# Shaping a nanobody against a bacterial phosphoribosyl-ATP diphosphatase

The starting design was a 121-residue nanobody with no reliably predicted position on its target, a bacterial phosphoribosyl-ATP diphosphatase. All structures and outcomes described here were computed, not measured.

Target sequence: MTNFEKVRLFMKTYGQEVKDKAGFSDAKTNKLRIDLIKEELEELTEAMQDENLLEVADALTDILYVTYGAGHAFGIDLDKCFEEVQNSNMSKLGEDGKPIYNEAGKVMKGPNYFKPDLSKYLN

Starting nanobody: EVQLLESGGGLVQPGGSLRLSCAASGFKRRNYFMSWVRQAPGKGPEWVSGIFWKSGETYYADSVKGRFTISRDNSKNTLYLQMNSLRAEDTAVYYCARTRPMLFFFIFDYRGQGTLVTVSS

Residues are numbered sequentially along each chain, without an antibody numbering scheme. Every substitution was in the nanobody, and each candidate was built from and compared with the current lead, the best design up to that point.

## 1. Lys54Arg

Lys54Arg, in the CDR2 loop, ranked higher than the start and became the current lead. The nanobody now had a defined position, with Arg54 lying against target Glu39, Glu42 and Glu43 and forming salt bridges to Glu39 and Glu46. Arginine's broad guanidinium group may span this acidic helix better than lysine's compact amine.

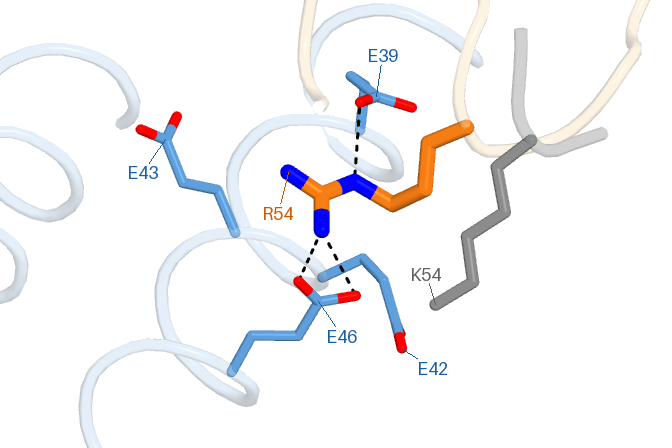
Lys54Arg beside target Glu39, Glu42, Glu43 and Glu46, with the old side chain gray, the new one orange and target residues blue. Dashes in these pictures mark polar contacts in a single prediction; the text follows the consensus of the predictions, so the two can differ.

## 2. Met102Arg

Met102Arg, in CDR3, ranked higher and was carried forward. Methionine had rested against target Asp62 and Tyr65. Arginine kept both contacts and added salt bridges to target Asp58 and Asp62, suggesting that this site rewarded a long side chain with a positive tip.

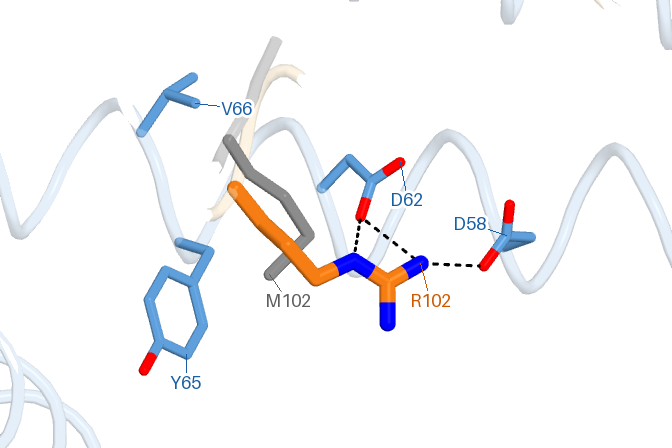
Met102Arg with target Asp58, Asp62, Tyr65 and Val66.

## 3. Tyr59His

With Tyr59His in CDR2, the candidate ranked lower and was set aside. Histidine preserved the packing against target Lys31 and Leu32 and the hydrogen bond to Asp35, but lost tyrosine's hydrogen bond to Lys31. Binder Arg54 also lost its salt bridges to target Glu39 and Glu43, so the cost may have extended beyond the substituted site.

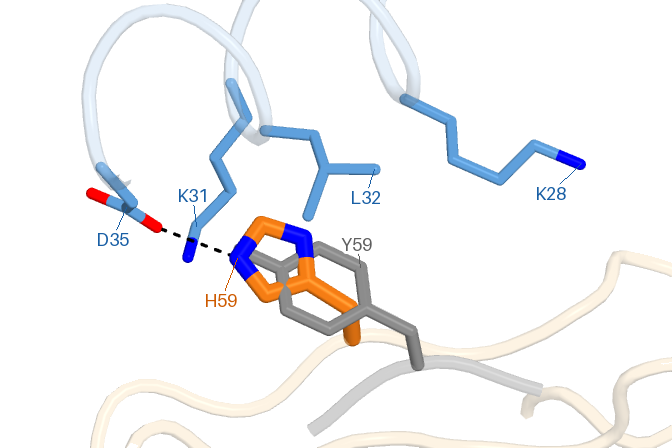
Tyr59His near target Lys28, Lys31, Leu32 and Asp35.

## 4. Phe33Tyr, Phe52Ala, Pro101His and Phe104Tyr

This combination, spanning all three CDRs, ranked far lower, and the nanobody could no longer be placed reliably. In the current lead, Phe33 touched target Leu32, Phe52 covered the target helix from Leu32 to Glu39, and Pro101 met target Glu40. Phe104 sat in a largely hydrophobic pocket that included target Phe10, Leu36, Tyr65 and Val66. Removing a ring or burying polar groups could have disrupted this packing, though no single substitution can be blamed.

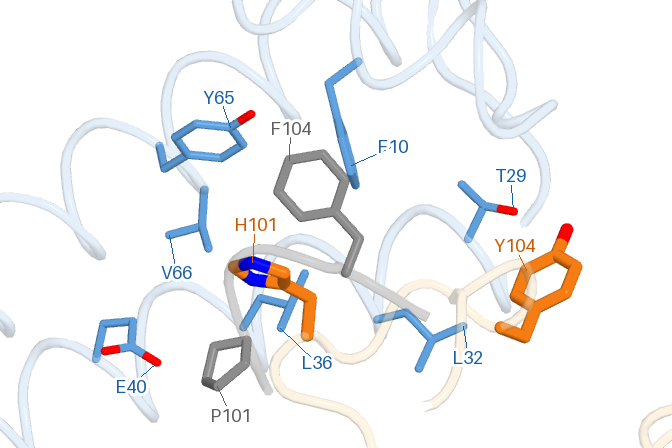
Phe104Tyr and Pro101His overlaid on the earlier design's pose, with target Phe10, Leu36, Glu40 and Tyr65.

## 5. Leu103Phe

Leu103Phe, in CDR3, left the ranking about level and was not kept. Leucine had leaned on target Phe10 while its backbone hydrogen-bonded to target Gln16. Phenylalanine only grazed Phe10 and lacked that bond, so the larger side chain brought no extra packing here.

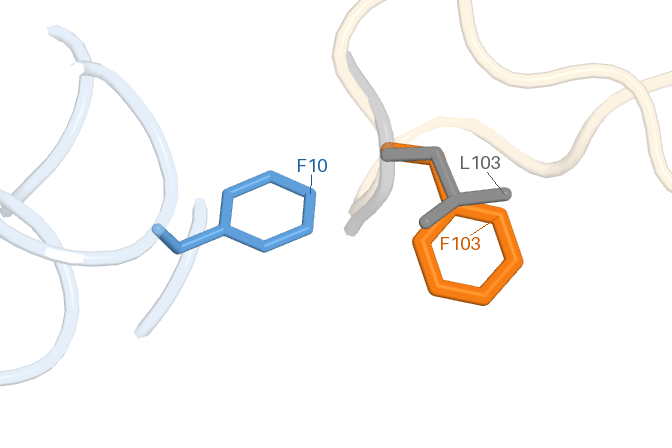
Leu103Phe next to target Phe10.

## 6. Arg54Tyr

The CDR2 substitution Arg54Tyr ranked far lower and left no dependable model of the complex. Arginine had made salt bridges to target Glu39, Glu43 and Glu46, which a neutral ring cannot replace. Because lysine had also fared poorly here, both arginine's charge and its shape probably mattered.

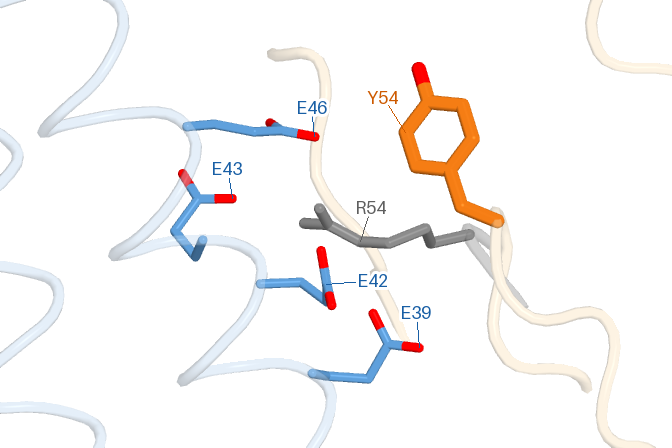
Arg54Tyr overlaid on the earlier design's pose, facing target Glu39, Glu42, Glu43 and Glu46.

## 7. Arg29Gln, Phe52Leu, Ser55Arg and Phe104His

These substitutions across the three CDRs ranked about the same as the current lead, which stayed in place. Gln29 gave up salt bridges to target Glu43, Asp58 and Asp62, Leu52 retained only target Glu39, and His104 reached only target Leu32 and Leu36. New salt bridges may have compensated: Arg55 paired with target Glu42, despite the nearby positive charge of target Lys38, and binder Arg100 paired with target Glu43.

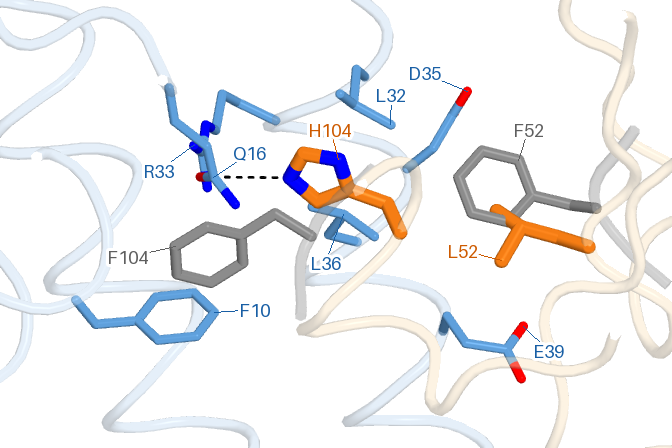
Phe104His and Phe52Leu among target Phe10, Leu32, Asp35, Leu36 and Glu39.

## 8. Arg102Leu, Phe105Gly and Ile107Ala

Together, these CDR3 substitutions ranked lower. Leu102 touched target Phe10 but could not form arginine's salt bridges to Asp58 and Asp62. Gly105 lost phenylalanine's contacts with target Gln16, Leu32 and Leu36, and Ala107 kept only target Tyr14. Lost charge, lost packing or both could account for the drop.

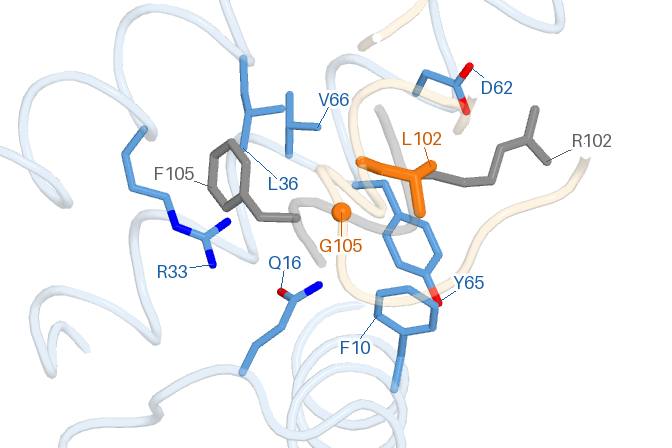
Arg102Leu and Phe105Gly with target Phe10, Gln16, Leu36, Asp62 and Tyr65.

## 9. Glu57Ser

The ranking was essentially unchanged by Glu57Ser in CDR2, and the current lead stood. Glutamate had formed a salt bridge with target Lys31 while sitting close to the like charge of target Asp35. Serine hydrogen-bonded to both, plausibly an even trade that removed an attraction along with a repulsion.

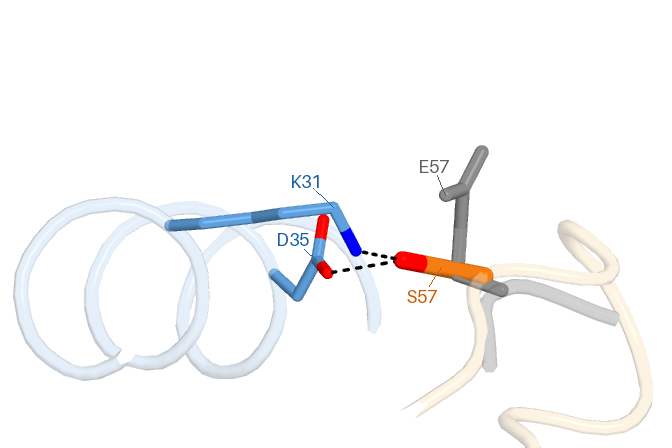
Glu57Ser beside target Lys31 and Asp35.

## 10. Leu103Asp

Leu103Asp, in CDR3, ranked lower. Aspartate scarcely reached target Phe10 and lost the backbone hydrogen bond to target Gln16, while binder Arg102 slipped off target Tyr65. A short carboxylate, costly to strip of water, was probably a poor partner for an aromatic patch.

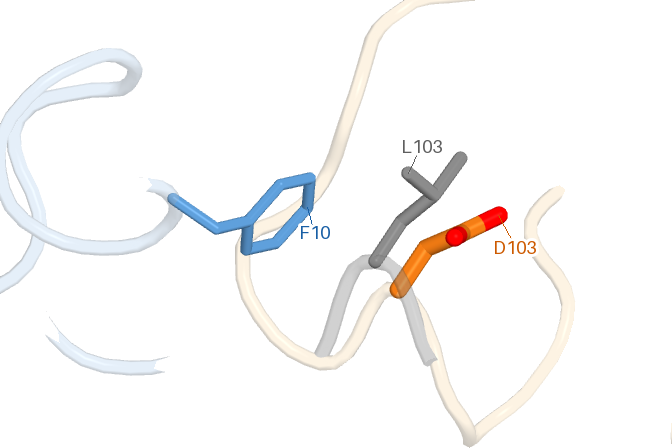
Leu103Asp next to target Phe10.

## 11. Arg29Phe, Asn31Ser and Arg102Ile

This candidate, altered in CDR1 and CDR3, ranked lower. Neither Phe29 nor Ser31 held a steady contact, whereas Asn31 had hydrogen-bonded to target Glu40. Ile102 settled against target Tyr65 and Val66, but both arginines' salt bridges to target Asp58 and Asp62 were gone. Hydrophobic packing apparently did not make up for the lost polar contacts.

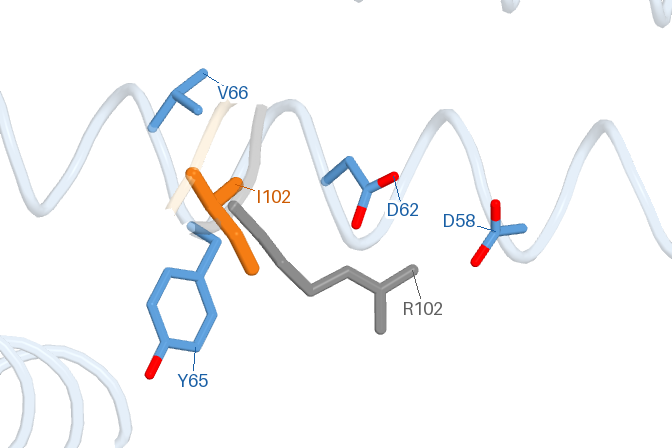
Arg102Ile with target Asp58, Asp62, Tyr65 and Val66.

## 12. Arg54Gln, Pro101Leu and Phe105Pro

With these substitutions in CDR2 and CDR3, the design ranked far lower and its placement became uncertain. Gln54 removed the charge facing the target's glutamates, and Leu101 replaced a rigid residue beside target Glu40. Pro105 removed a ring from target Leu32 and Leu36 and constrained a backbone that had bonded to target Gln16. Any of these could have contributed.

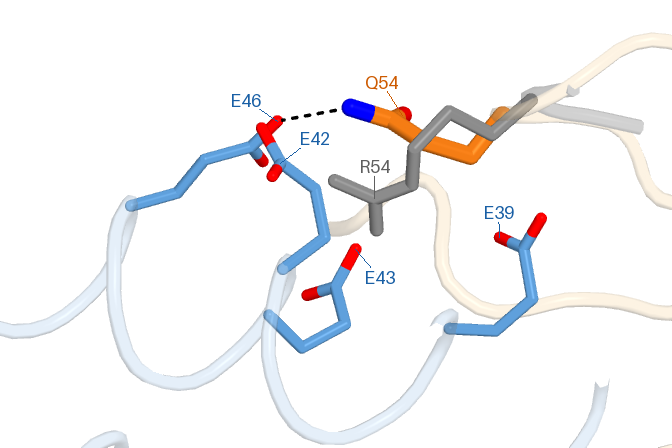
Arg54Gln with target Glu39, Glu42, Glu43 and Glu46.

## 13. Arg30Lys, Asn31Ser, Tyr59His and Leu103Phe

This set ranked higher, and all four substitutions entered the current lead. In CDR1, Lys30 formed salt bridges with target Glu55 and Asp58, where arginine had paired with Glu46. Ser31 kept the hydrogen bond to target Glu40 and added bonds to Glu43 and the backbone of Glu39. Binder Arg29 shifted to target Glu46 and Asp50.

In CDR2, His59 again lacked the bond to target Lys31, while in CDR3 Phe103 now preserved leucine's contacts with target Phe10 and Gln16. Alone, Tyr59His had ranked lower and Leu103Phe about level, so the gain may reflect the rearranged CDR1 contacts or cooperation among the substitutions.

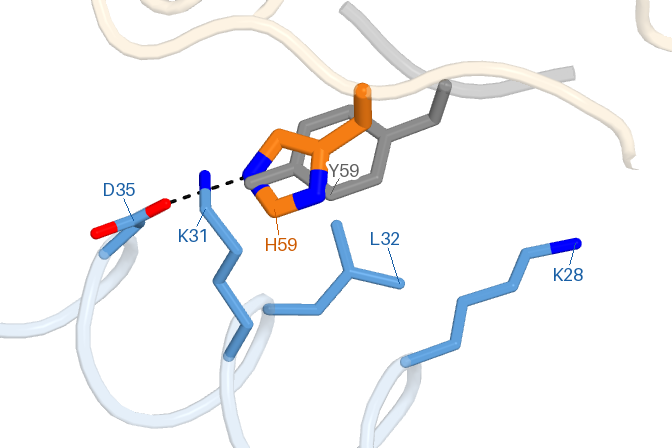
Tyr59His with target Lys28, Lys31, Leu32 and Asp35.

## 14. Tyr32Ala

Tyr32Ala, in CDR1, ranked lower. Its backbone hydrogen bond to target Glu39 survived, but neighbouring binder Ser31 lost its own bond to that residue's backbone. The tyrosine ring may have helped by supporting the loop's shape.

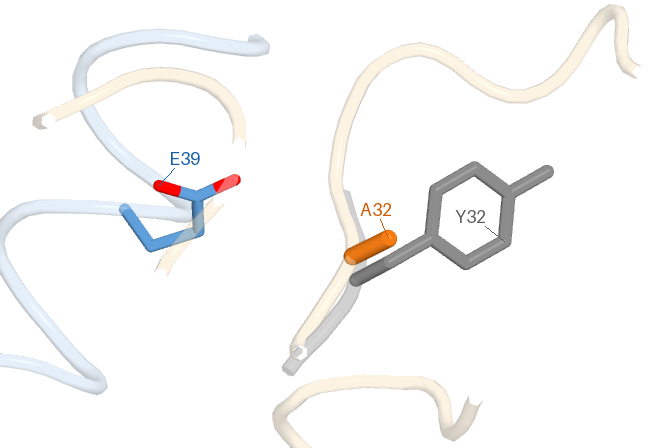
Tyr32Ala near target Glu39.

## 15. Phe103Leu

Reverting this CDR3 position with Phe103Leu ranked lower, so phenylalanine stayed. Leucine still touched target Phe10, but the backbone hydrogen bond to target Gln16 disappeared. Since the two residues had ranked alike in candidate 5, phenylalanine's advantage seemed to depend on the accompanying substitutions.

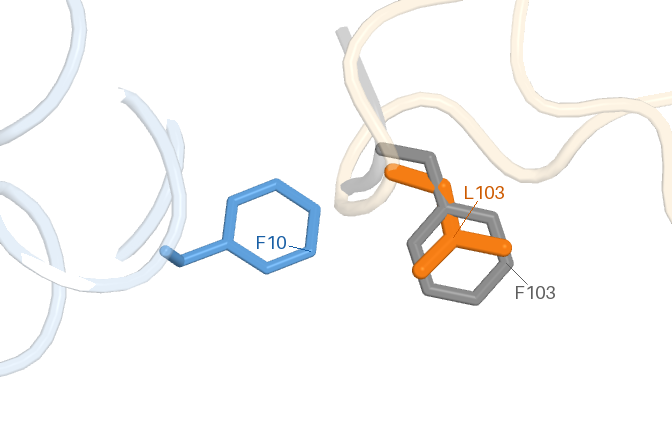
Phe103Leu next to target Phe10.

## 16. Arg29Phe, Glu57Ser and Ile107Ala

Carrying one substitution in each CDR, this candidate ranked far lower, with no trustworthy placement on the target. In the current lead, Arg29 had paired with target Glu46 and Asp50, Glu57 with target Lys31 and Lys38, and Ile107 had rested on target Phe10 and Tyr14. Weakening all three loops at once may have been too much.

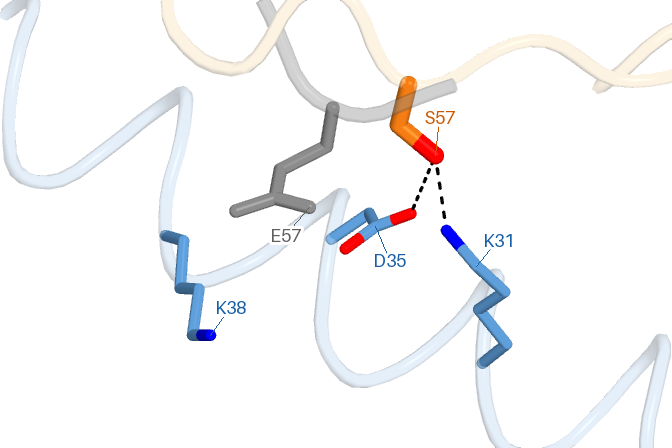
Glu57Ser with target Lys31, Asp35 and Lys38.

## 17. Arg29Ser, Ser55Thr and Glu57Ser

These CDR1 and CDR2 substitutions ranked higher and were adopted. Ser29 gave up arginine's salt bridges and only brushed target Glu55. Thr55 retained serine's hydrogen bonds to target Glu39 and added packing against it. Ser57 lost the salt bridges to target Lys31 and Lys38 but no longer placed a negative charge beside target Asp35.

In CDR3, Arg102 gained contacts with target Phe10 and Gln16, and Phe103 reached target Tyr14. Added packing and reduced repulsion may have outweighed the lost salt bridges, but the individual contributions cannot be separated.

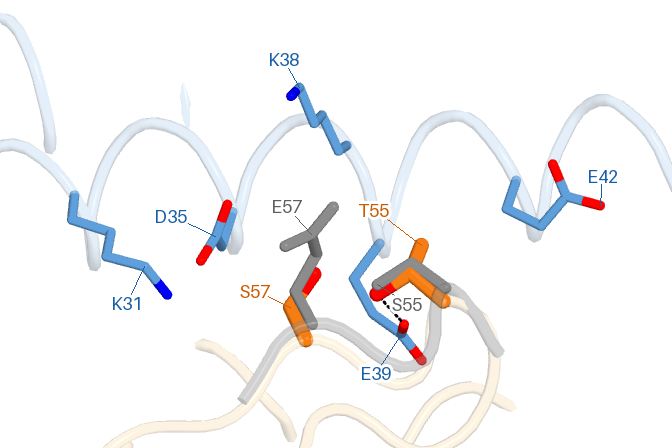
Ser55Thr and Glu57Ser alongside target Lys31, Asp35, Lys38, Glu39 and Glu42.

## The final design and what the predictions favor

Candidate 17 was the best overall, ranking far higher than the start with a confidently predicted interface. It carried Arg29Ser, Arg30Lys, Asn31Ser, Lys54Arg, Ser55Thr, Glu57Ser, Tyr59His, Met102Arg and Leu103Phe.

Final nanobody: EVQLLESGGGLVQPGGSLRLSCAASGFKSKSYFMSWVRQAPGKGPEWVSGIFWRTGSTHYADSVKGRFTISRDNSKNTLYLQMNSLRAEDTAVYYCARTRPRFFFFIFDYRGQGTLVTVSS

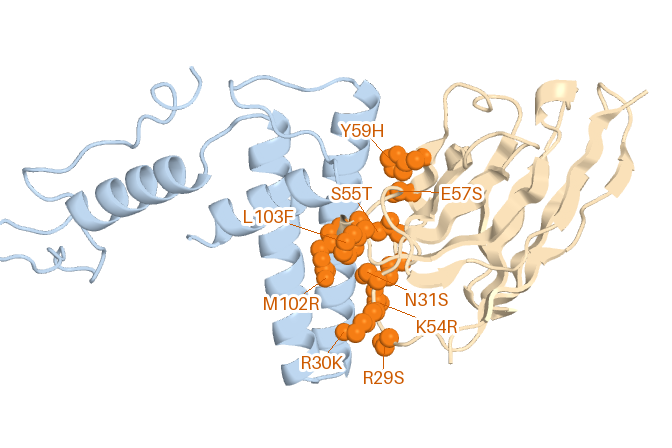
The final complex, with the target pale blue, the nanobody pale orange and side chains that differ from the start as orange spheres.

The predictions most clearly favor arginine at binder positions 54 and 102, each supported by a single substitution. Arg54 lay along the target's glutamates from Glu39 to Glu46, and Arg102 combined a salt bridge to target Asp62 with packing on Tyr65. Binder Lys30 and Arg100 also paired with acidic residues, although position 29 did not always need a charge.

Hydrophobic side chains appear to suit the neighbouring surface. Binder Phe52 and Phe104 covered target Leu32 and Leu36, while binder Phe103 and Ile107 occupied the patch at target Phe10 and Tyr14. Along the target's charged helix, the best model used polar residues, Ser31, Thr55, Ser57 and His59, which improved the ranking only as parts of combinations.

The predictions argue against replacing Arg54 with a neutral residue, putting an acid at position 103, trimming Tyr32 or removing several packing side chains without compensating contacts. They also favor retesting substitutions as a design changes, since some that ranked level or lower alone ended up in the best candidate.